The target was a DUF192 domain-containing protein from Clostridia; the sequence below may be only one domain of it.

Target: MKVTNLANGKTVAEKVSVAKSFLKRAKGLLFSPPLKENRGLWIEPCNAVHTFFMSYDIDVIFLSENCEVLHIIESMKPWKISKIVPESKAVLELPAGTAKRIPINIGDRFRLLSEDEQTN

The binder was a nanobody, a single antibody domain that reaches its target mostly through three loops, CDR1 to CDR3. Residues are numbered sequentially along each chain as shown, not by an antibody scheme.

Starting binder: QVQLQESGGGLVQAGGSLRLSCAASGRTGSLYMTGWFRQAPGKEREFVATVILIVDVTVYADFVKGRFTLSRDNAKNMVYLQMNSLKPEDTAVYYCGAAIGGRGFANVEDYAYWGQGTQVTVSS

Predicted starting complex, target first:
Amino acid sequence: MKVTNLANGKTVAEKVSVAKSFLKRAKGLLFSPPLKENRGLWIEPCNAVHTFFMSYDIDVIFLSENCEVLHIIESMKPWKISKIVPESKAVLELPAGTAKRIPINIGDRFRLLSEDEQTN
Amino acid sequence: QVQLQESGGGLVQAGGSLRLSCAASGRTGSLYMTGWFRQAPGKEREFVATVILIVDVTVYADFVKGRFTLSRDNAKNMVYLQMNSLKPEDTAVYYCGAAIGGRGFANVEDYAYWGQGTQVTVSS
Repeated sequence: MKVTNLANGKTVAEKVSVAKSFLKRAKGLLFSPPLKENRGLWIEPCNAVHTFFMSYDIDVIFLSENCEVLHIIESMKPWKISKIVPESKAVLELPAGTAKRIPINIGDRFRLLSEDEQTN
Repeated sequence: QVQLQESGGGLVQAGGSLRLSCAASGRTGSLYMTGWFRQAPGKEREFVATVILIVDVTVYADFVKGRFTLSRDNAKNMVYLQMNSLKPEDTAVYYCGAAIGGRGFANVEDYAYWGQGTQVTVSS
């Protein structure tokens, strides 16, 4: 899945893994190497995350059902707990620093392009 | 593989207290977190509180506002929810949920095992 920021037309991530099943949501980024540049993890449904047992920082983007950015945690450290974001329907996890680099701001809206909608 | 049994529900007057218990049995050594949800008539099941067992960290929903306290007894595989200053809007079926892993903690989908629920009714 590719994610773009409609506020500036920039690509947020080229290849986002989607975790909707129990097993994928349970695993998350646990025991995974750090996300490569242009990669991410989309967790749905989700309105809060923790980073217990992780070994690297991530950017955490909380999104409404309309893909509007509700809250951003930049460089969330391992062994932390996020607040609960009541209106969040999904979380996008990105390499630390991505939200500053693109940039991503609260109120921005994302476009999702599924793999079925992409050529090859 | 894991069975959960809630107890301690009942009828109480506003301002009163109840203590809910969740007993876990079966392959409990793999449990990652155990928490409480509630469901009022006509509403979705909503997060109340959870403990991430291996790190002993407790998280509460904002509406709790210090009125509820989650505690546990590891030797007995018990998790407790002490509910104080109860209000009529706390009336619901309270469910114990448990998970063997996960990155989220506040959604029903984060929990793999569920008890049958215990009714809490708060009268004015």

Nobody measured binding here: the structures and the rankings alike are the output of a structure prediction model.

The modelled site was largely greasy. Target loops supplied H50, F52, F53, I81 and I84, a helix supplied F22 and R25, and a strand supplied E93. In the starting binder, CDR2 laid I52, I54, V55, V57 and V59 against the target's F52, F53, W79 and I81. CDR1 contributed Y32, at H50 and F53. CDR3 supplied most of the rest: R103 formed a salt bridge with E93, D110 formed another with R25, and F105 sat among A48, V49, I81 and I84. Each mutant below was built on the current lead and compared with it.

The first mutant combined I54V in CDR2 with E109Q and Y111N in CDR3. I54 had packed against target F53; E109 had lain on P45 and hydrogen-bonded to R25 through its backbone; Y111 had only grazed F22. The mutant ranked far worse, and the lead stayed as it was. The model settled on no reliable placement, so there were no new contacts to read and no way to divide the blame.

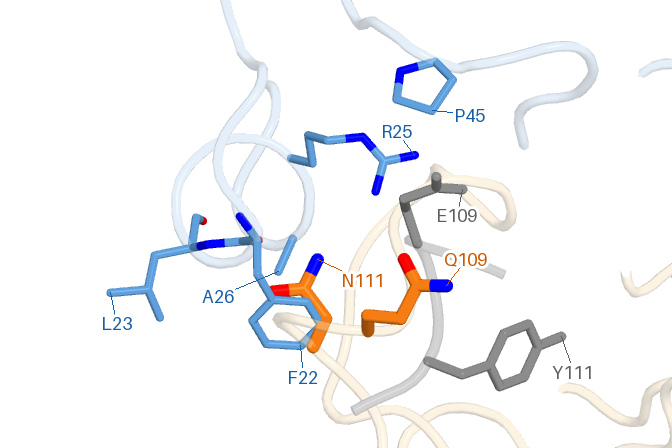
E109Q and Y111N laid onto the earlier design's pose near target F22, R25 and P45, with old side chains gray, new ones orange and target residues blue. These views use one predicted model apiece and draw its polar contacts as dashes; the description keeps to bonds found in a majority of the models.

Next came V59L, G101S and R103K. V59 had packed on target I81, and G101 had lightly touched A26. R103 had bonded to H50 through both backbone and side chain, besides its salt bridge with E93. This combination ranked worse and was dropped. K103 kept those polar links and added packing on I43, while L59 still met I81. Elsewhere, binder Y32 lost F53 and V57 lost F52, which may have contributed.

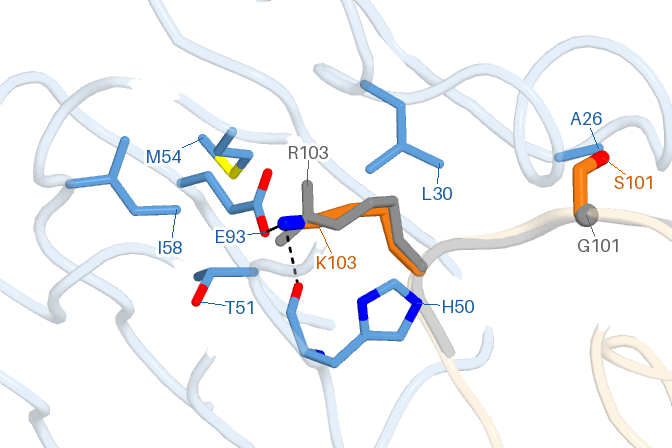
R103K and G101S, shown with target residues including A26, H50 and E93.

The third mutant carried Y32V, G102Y and Y111I. Y32 had hydrogen-bonded to target H50 and packed on H50 and F53, G102 had made backbone hydrogen bonds to A26 and H50, and Y111 had brushed F22. It ranked far worse than the lead, which was kept. Again no dependable pose emerged. Valine has neither the ring nor the hydroxyl of tyrosine, a plausible part of the loss, though three substitutions were in play.

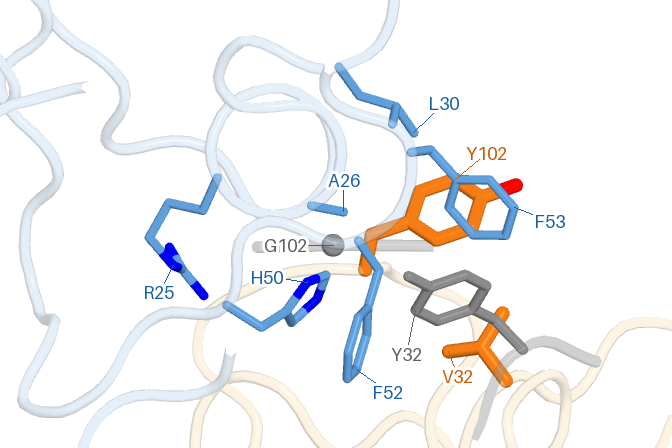
G102Y and Y32V, shown with target residues including A26, H50 and F53.

A single substitution followed: E109A. E109 packed on target P45, and its hydrogen bond to R25 came from the backbone, not the side chain. The mutant ranked better, so E109A was carried forward. A109 kept both contacts. Nearby, binder N107 gave up its hydrogen bond to the backbone of N47 and packed on P45 instead. These contacts do not really explain the gain; they show only that the glutamate side chain was not needed for either link.

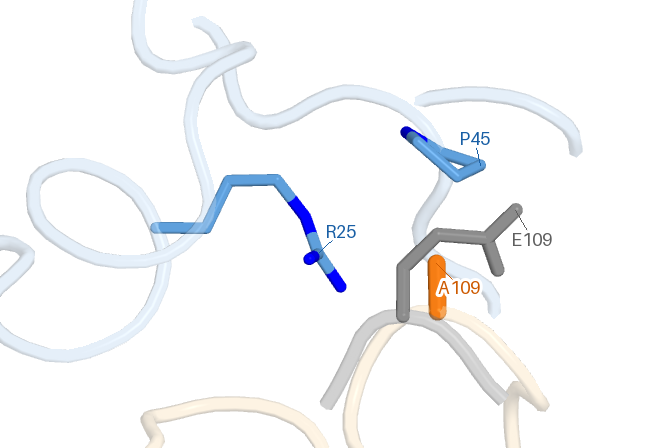
E109A, shown with target residues R25 and P45.

On this new lead, Y32S, G102N and R103N were tried together. Y32 still met target H50, G102 still bonded to A26 and H50, and R103 held H50 and E93 while also packing on L30. The result ranked far worse, leaving the lead unchanged. S32 had no lasting contact with the target. N102 kept its backbone bonds, and N103 kept a hydrogen bond to E93 but not the salt bridge, as expected of a side chain without charge. The shares of the three cannot be separated.

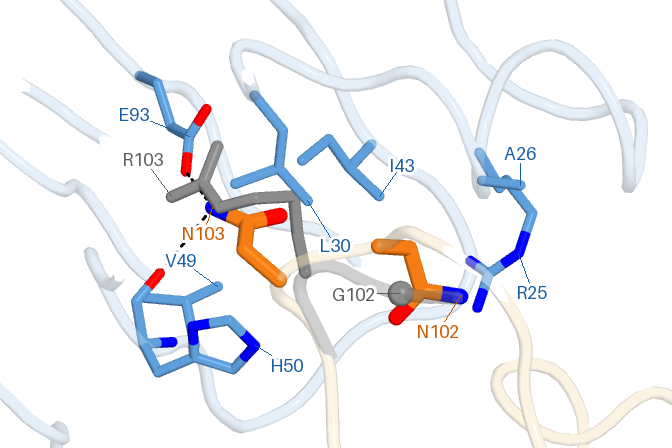
R103N and G102N, shown with target residues including A26, H50 and E93.

I100M, G101F and F105H came next, all in CDR3. I100 had packed on target F22, G101 had skimmed F22 and A26, and F105 had filled the patch of A48, V49, I81 and I84. This mutant, too, ranked far worse and was set aside. M100 lost its hold on the target, F101 spread over A26, K27, L30 and F31, and H105 no longer reached I84. Histidine is more polar than phenylalanine, which may suit this greasy patch less well, but the effect was shared.

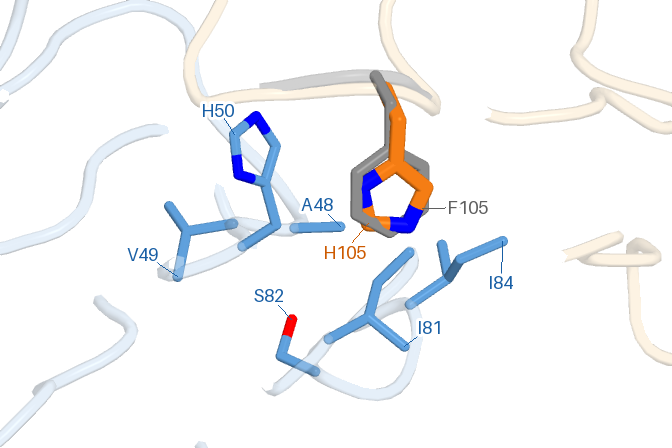
F105H, shown with target residues including A48, V49, I81 and I84.

R103I then tested one position alone. R103 was the arginine bound to target H50 and paired with E93. The mutant ranked worse, and R103 stayed. I103 packed on G28 and I43 and kept only the backbone pairing with H50. The likely reason is charge: isoleucine cannot form a salt bridge with E93.

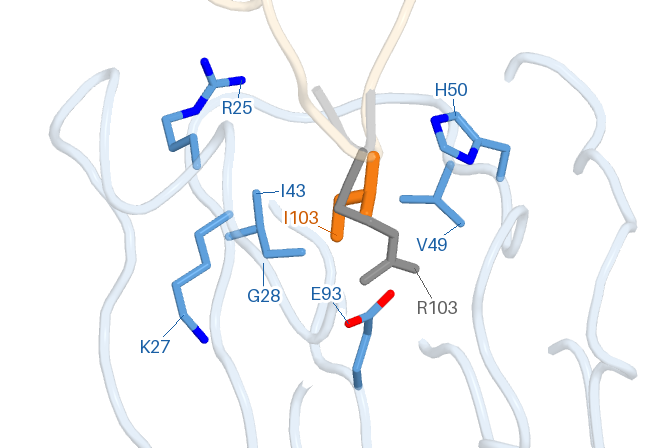
R103I, shown with target residues including I43, H50 and E93.

Another lone substitution was F105I, at the phenylalanine resting on target A48, V49, I81 and I84. It ranked worse than the current lead, which kept F105. I105 gained a backbone bond to A48 and touched H50, but lost I84; contacts from binder I52, V55 and V57 also thinned. Isoleucine is greasy but smaller and has no ring, so it probably filled this patch less well.

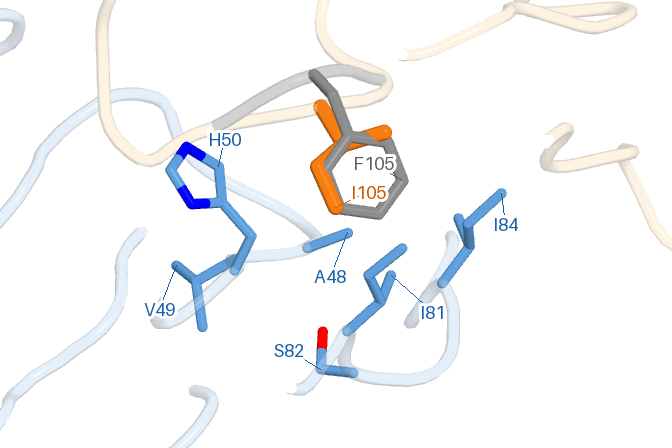
F105I, shown with target residues including A48, V49, I81 and I84.

The next mutant joined I54L, G101K and D110R. I54 had packed on target F53, G101 had grazed F22 and A26, and D110 had formed the salt bridge with R25. The three together ranked far worse, and none was kept. No trustworthy pose was returned. D110R would set one positive charge against another at R25, a likely handicap, but not one isolated here.

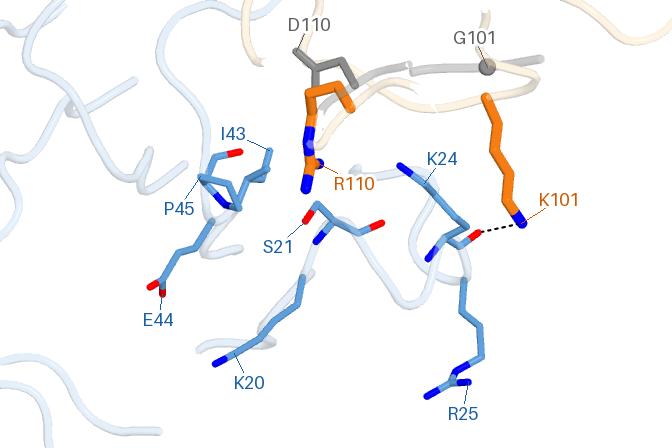
D110R and G101K, shown with target residues including K24, R25 and P45.

I52L, V59L and A112V were gentler exchanges of one greasy side chain for another. I52 had packed on target H50 and F52, V59 on I81, and A112 on F22. Even so, the mutant ranked worse and was not adopted. All three new side chains touched the same target residues as before, so the contacts do not account for the drop.

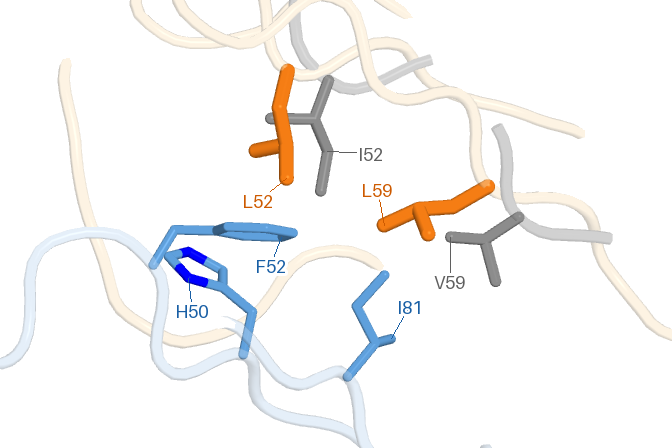
I52L and V59L, shown with target residues H50, F52 and I81.

I100P, G104Y and A112L were then combined. I100 and A112 had both packed on target F22, while G104 had merely skimmed A48 and V49. This mutant ranked better, and all three substitutions joined the lead. P100 and L112 stayed on F22. Y104 packed on R25, I43, C46, V49 and E93 and hydrogen-bonded to E93. Binder R103 also gained M54, although F105 lost I84 and A109 lost its bond to R25. Tyrosine offers both a ring and a polar hydroxyl, which may suit this mixed pocket, but the credit belongs to the set.

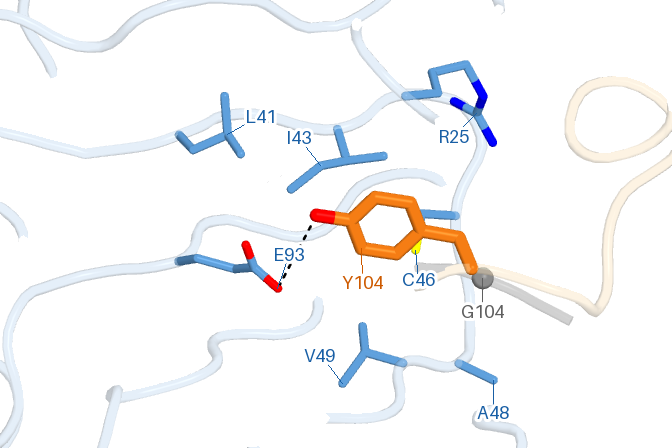
G104Y, shown with target residues including R25, I43, C46, V49 and E93.

R103N, Y104L and N107L were tested on that lead. R103 and Y104 both engaged target E93, and N107 packed on P45 and hydrogen-bonded to N47. The mutant ranked far worse, so the lead held. The model gave no firm pose. Neither asparagine nor leucine carries a positive charge to pair with E93, which may have mattered, though the three changes were not separated.

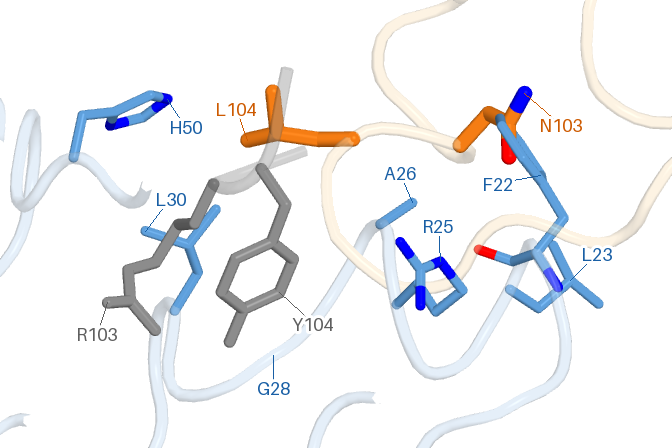
Y104L and R103N laid onto the earlier design's pose near target residues including F22, R25 and H50.

Next were F105M, A106D and L112I. F105 lay on target A48, V49, H50 and I81, A106 on I84, and L112 on F22. Together they ranked far worse and were discarded. No clear placement survived to compare. A106D would put a negative charge beside greasy I84, a probable mismatch, but only one of three changes.

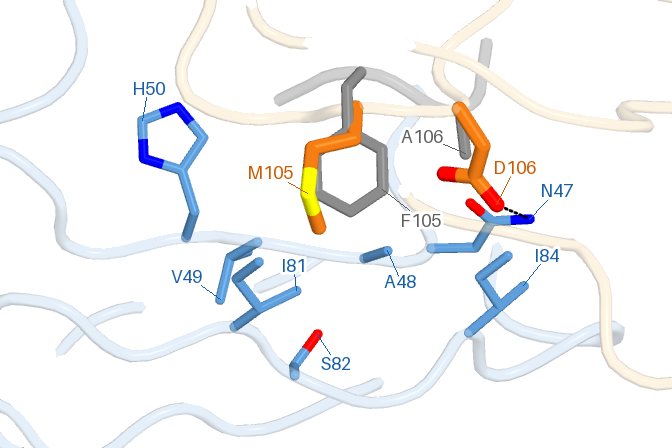
F105M and A106D, shown with target residues including A48, V49, I81 and I84.

P100V, G101I and A109R followed. P100 had packed on target F22, G101 had grazed A26, and A109 had rested on P45. The mutant ranked far worse, and the lead was retained. V100 lost steady contact and I101 moved onto K27 and L30. R109 kept P45 and regained a backbone bond to R25, yet binder L112 lost F22 and A106 lost I84. R109 also brought positive charge near R25, which may have been unwelcome.

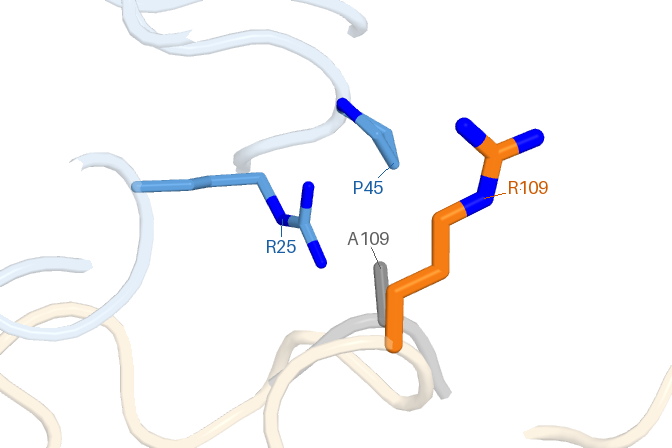
A109R, shown with target residues R25 and P45.

Y32M, I52L and G101N came next. Y32 had bonded to target H50 and packed on H50 and F53, I52 had covered H50 and F52, and G101 had brushed A26. The trio ranked far worse and was left out. M32 kept F53 but lost H50, while L52 and N101 held their old contacts; binder V57 also lost F52. Methionine has no aromatic ring, a possible factor within the group.

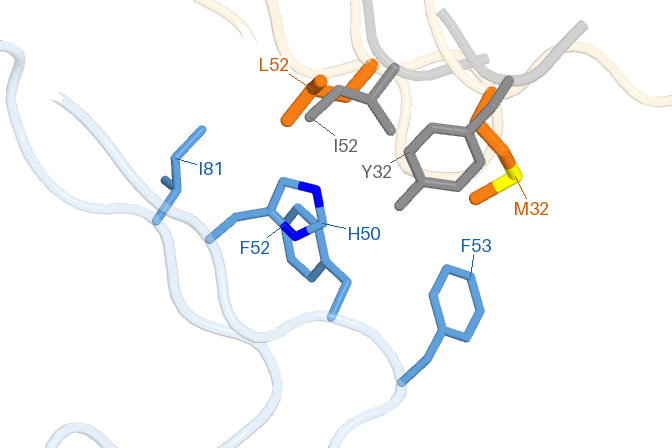
I52L and Y32M, shown with target residues H50, F52, F53 and I81.

The last mutant combined Y32F, T34V and N107T. Y32 had the same contacts with target H50 and F53, T34 had no steady contact, and N107 packed on P45 and hydrogen-bonded to N47. It ranked better, and all three substitutions were kept. F32 still packed on H50 and F53 without the hydrogen bond, T107 stayed on P45 without the bond to N47, and V34 still touched nothing on the target. Keeping the ring at 32 seems to have mattered more than keeping the hydroxyl, though the gain was shared.

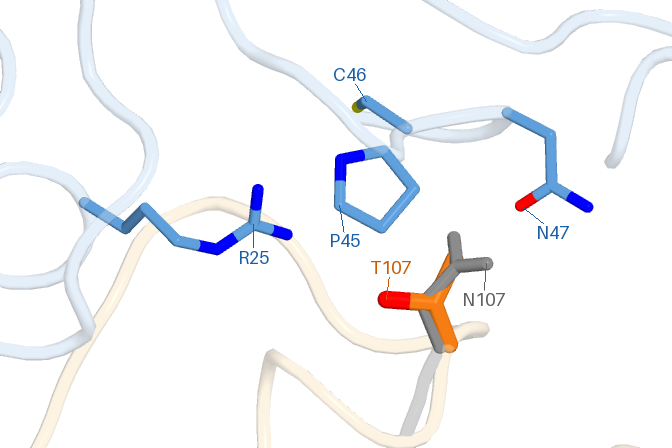
N107T, shown with target residues including P45 and N47.

That last mutant was the best design overall, and it ranked far better than the start. It carried Y32F, T34V, I100P, G104Y, N107T, E109A and A112L, and its predicted interface was confident.

Final binder: QVQLQESGGGLVQAGGSLRLSCAASGRTGSLFMVGWFRQAPGKEREFVATVILIVDVTVYADFVKGRFTLSRDNAKNMVYLQMNSLKPEDTAVYYCGAAPGGRYFATVADYLYWGQGTQVTVSS

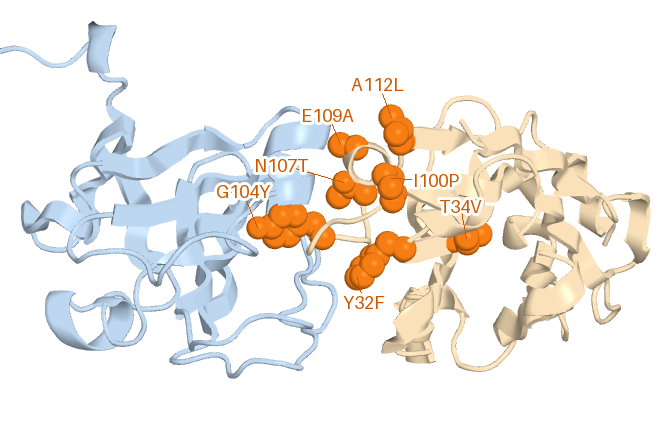
The whole final complex, with the target pale blue, the binder pale orange and the side chains that differ from the start as orange spheres.

For this target, the predictions favor a positive, hydrogen-bonding arginine at 103, facing E93 and H50, and a phenylalanine at 105, over A48, V49 and I81. Both lessons rest partly on single substitutions: isoleucine ranked worse at each. Alanine at 109 is also supported by a test of its own.

The remaining advice is looser, because the substitutions came in groups. An aromatic ring at 32 is favored against H50 and F53: phenylalanine was in a mutant that ranked better, while valine, serine and methionine were all in mutants that ranked far worse. Tyrosine at 104, proline at 100 and leucine at 112 arrived together in a better mutant. CDR2 is best left with its isoleucines and valines against F52, F53 and I81, since every group that altered them lost ground, even with leucine. Glycine is the cautious choice at 101 and 102, and aspartate at 110, opposite R25. What to avoid, tentatively, is positive charge near R25, negative charge beside I84, and any loss of the charge that meets E93.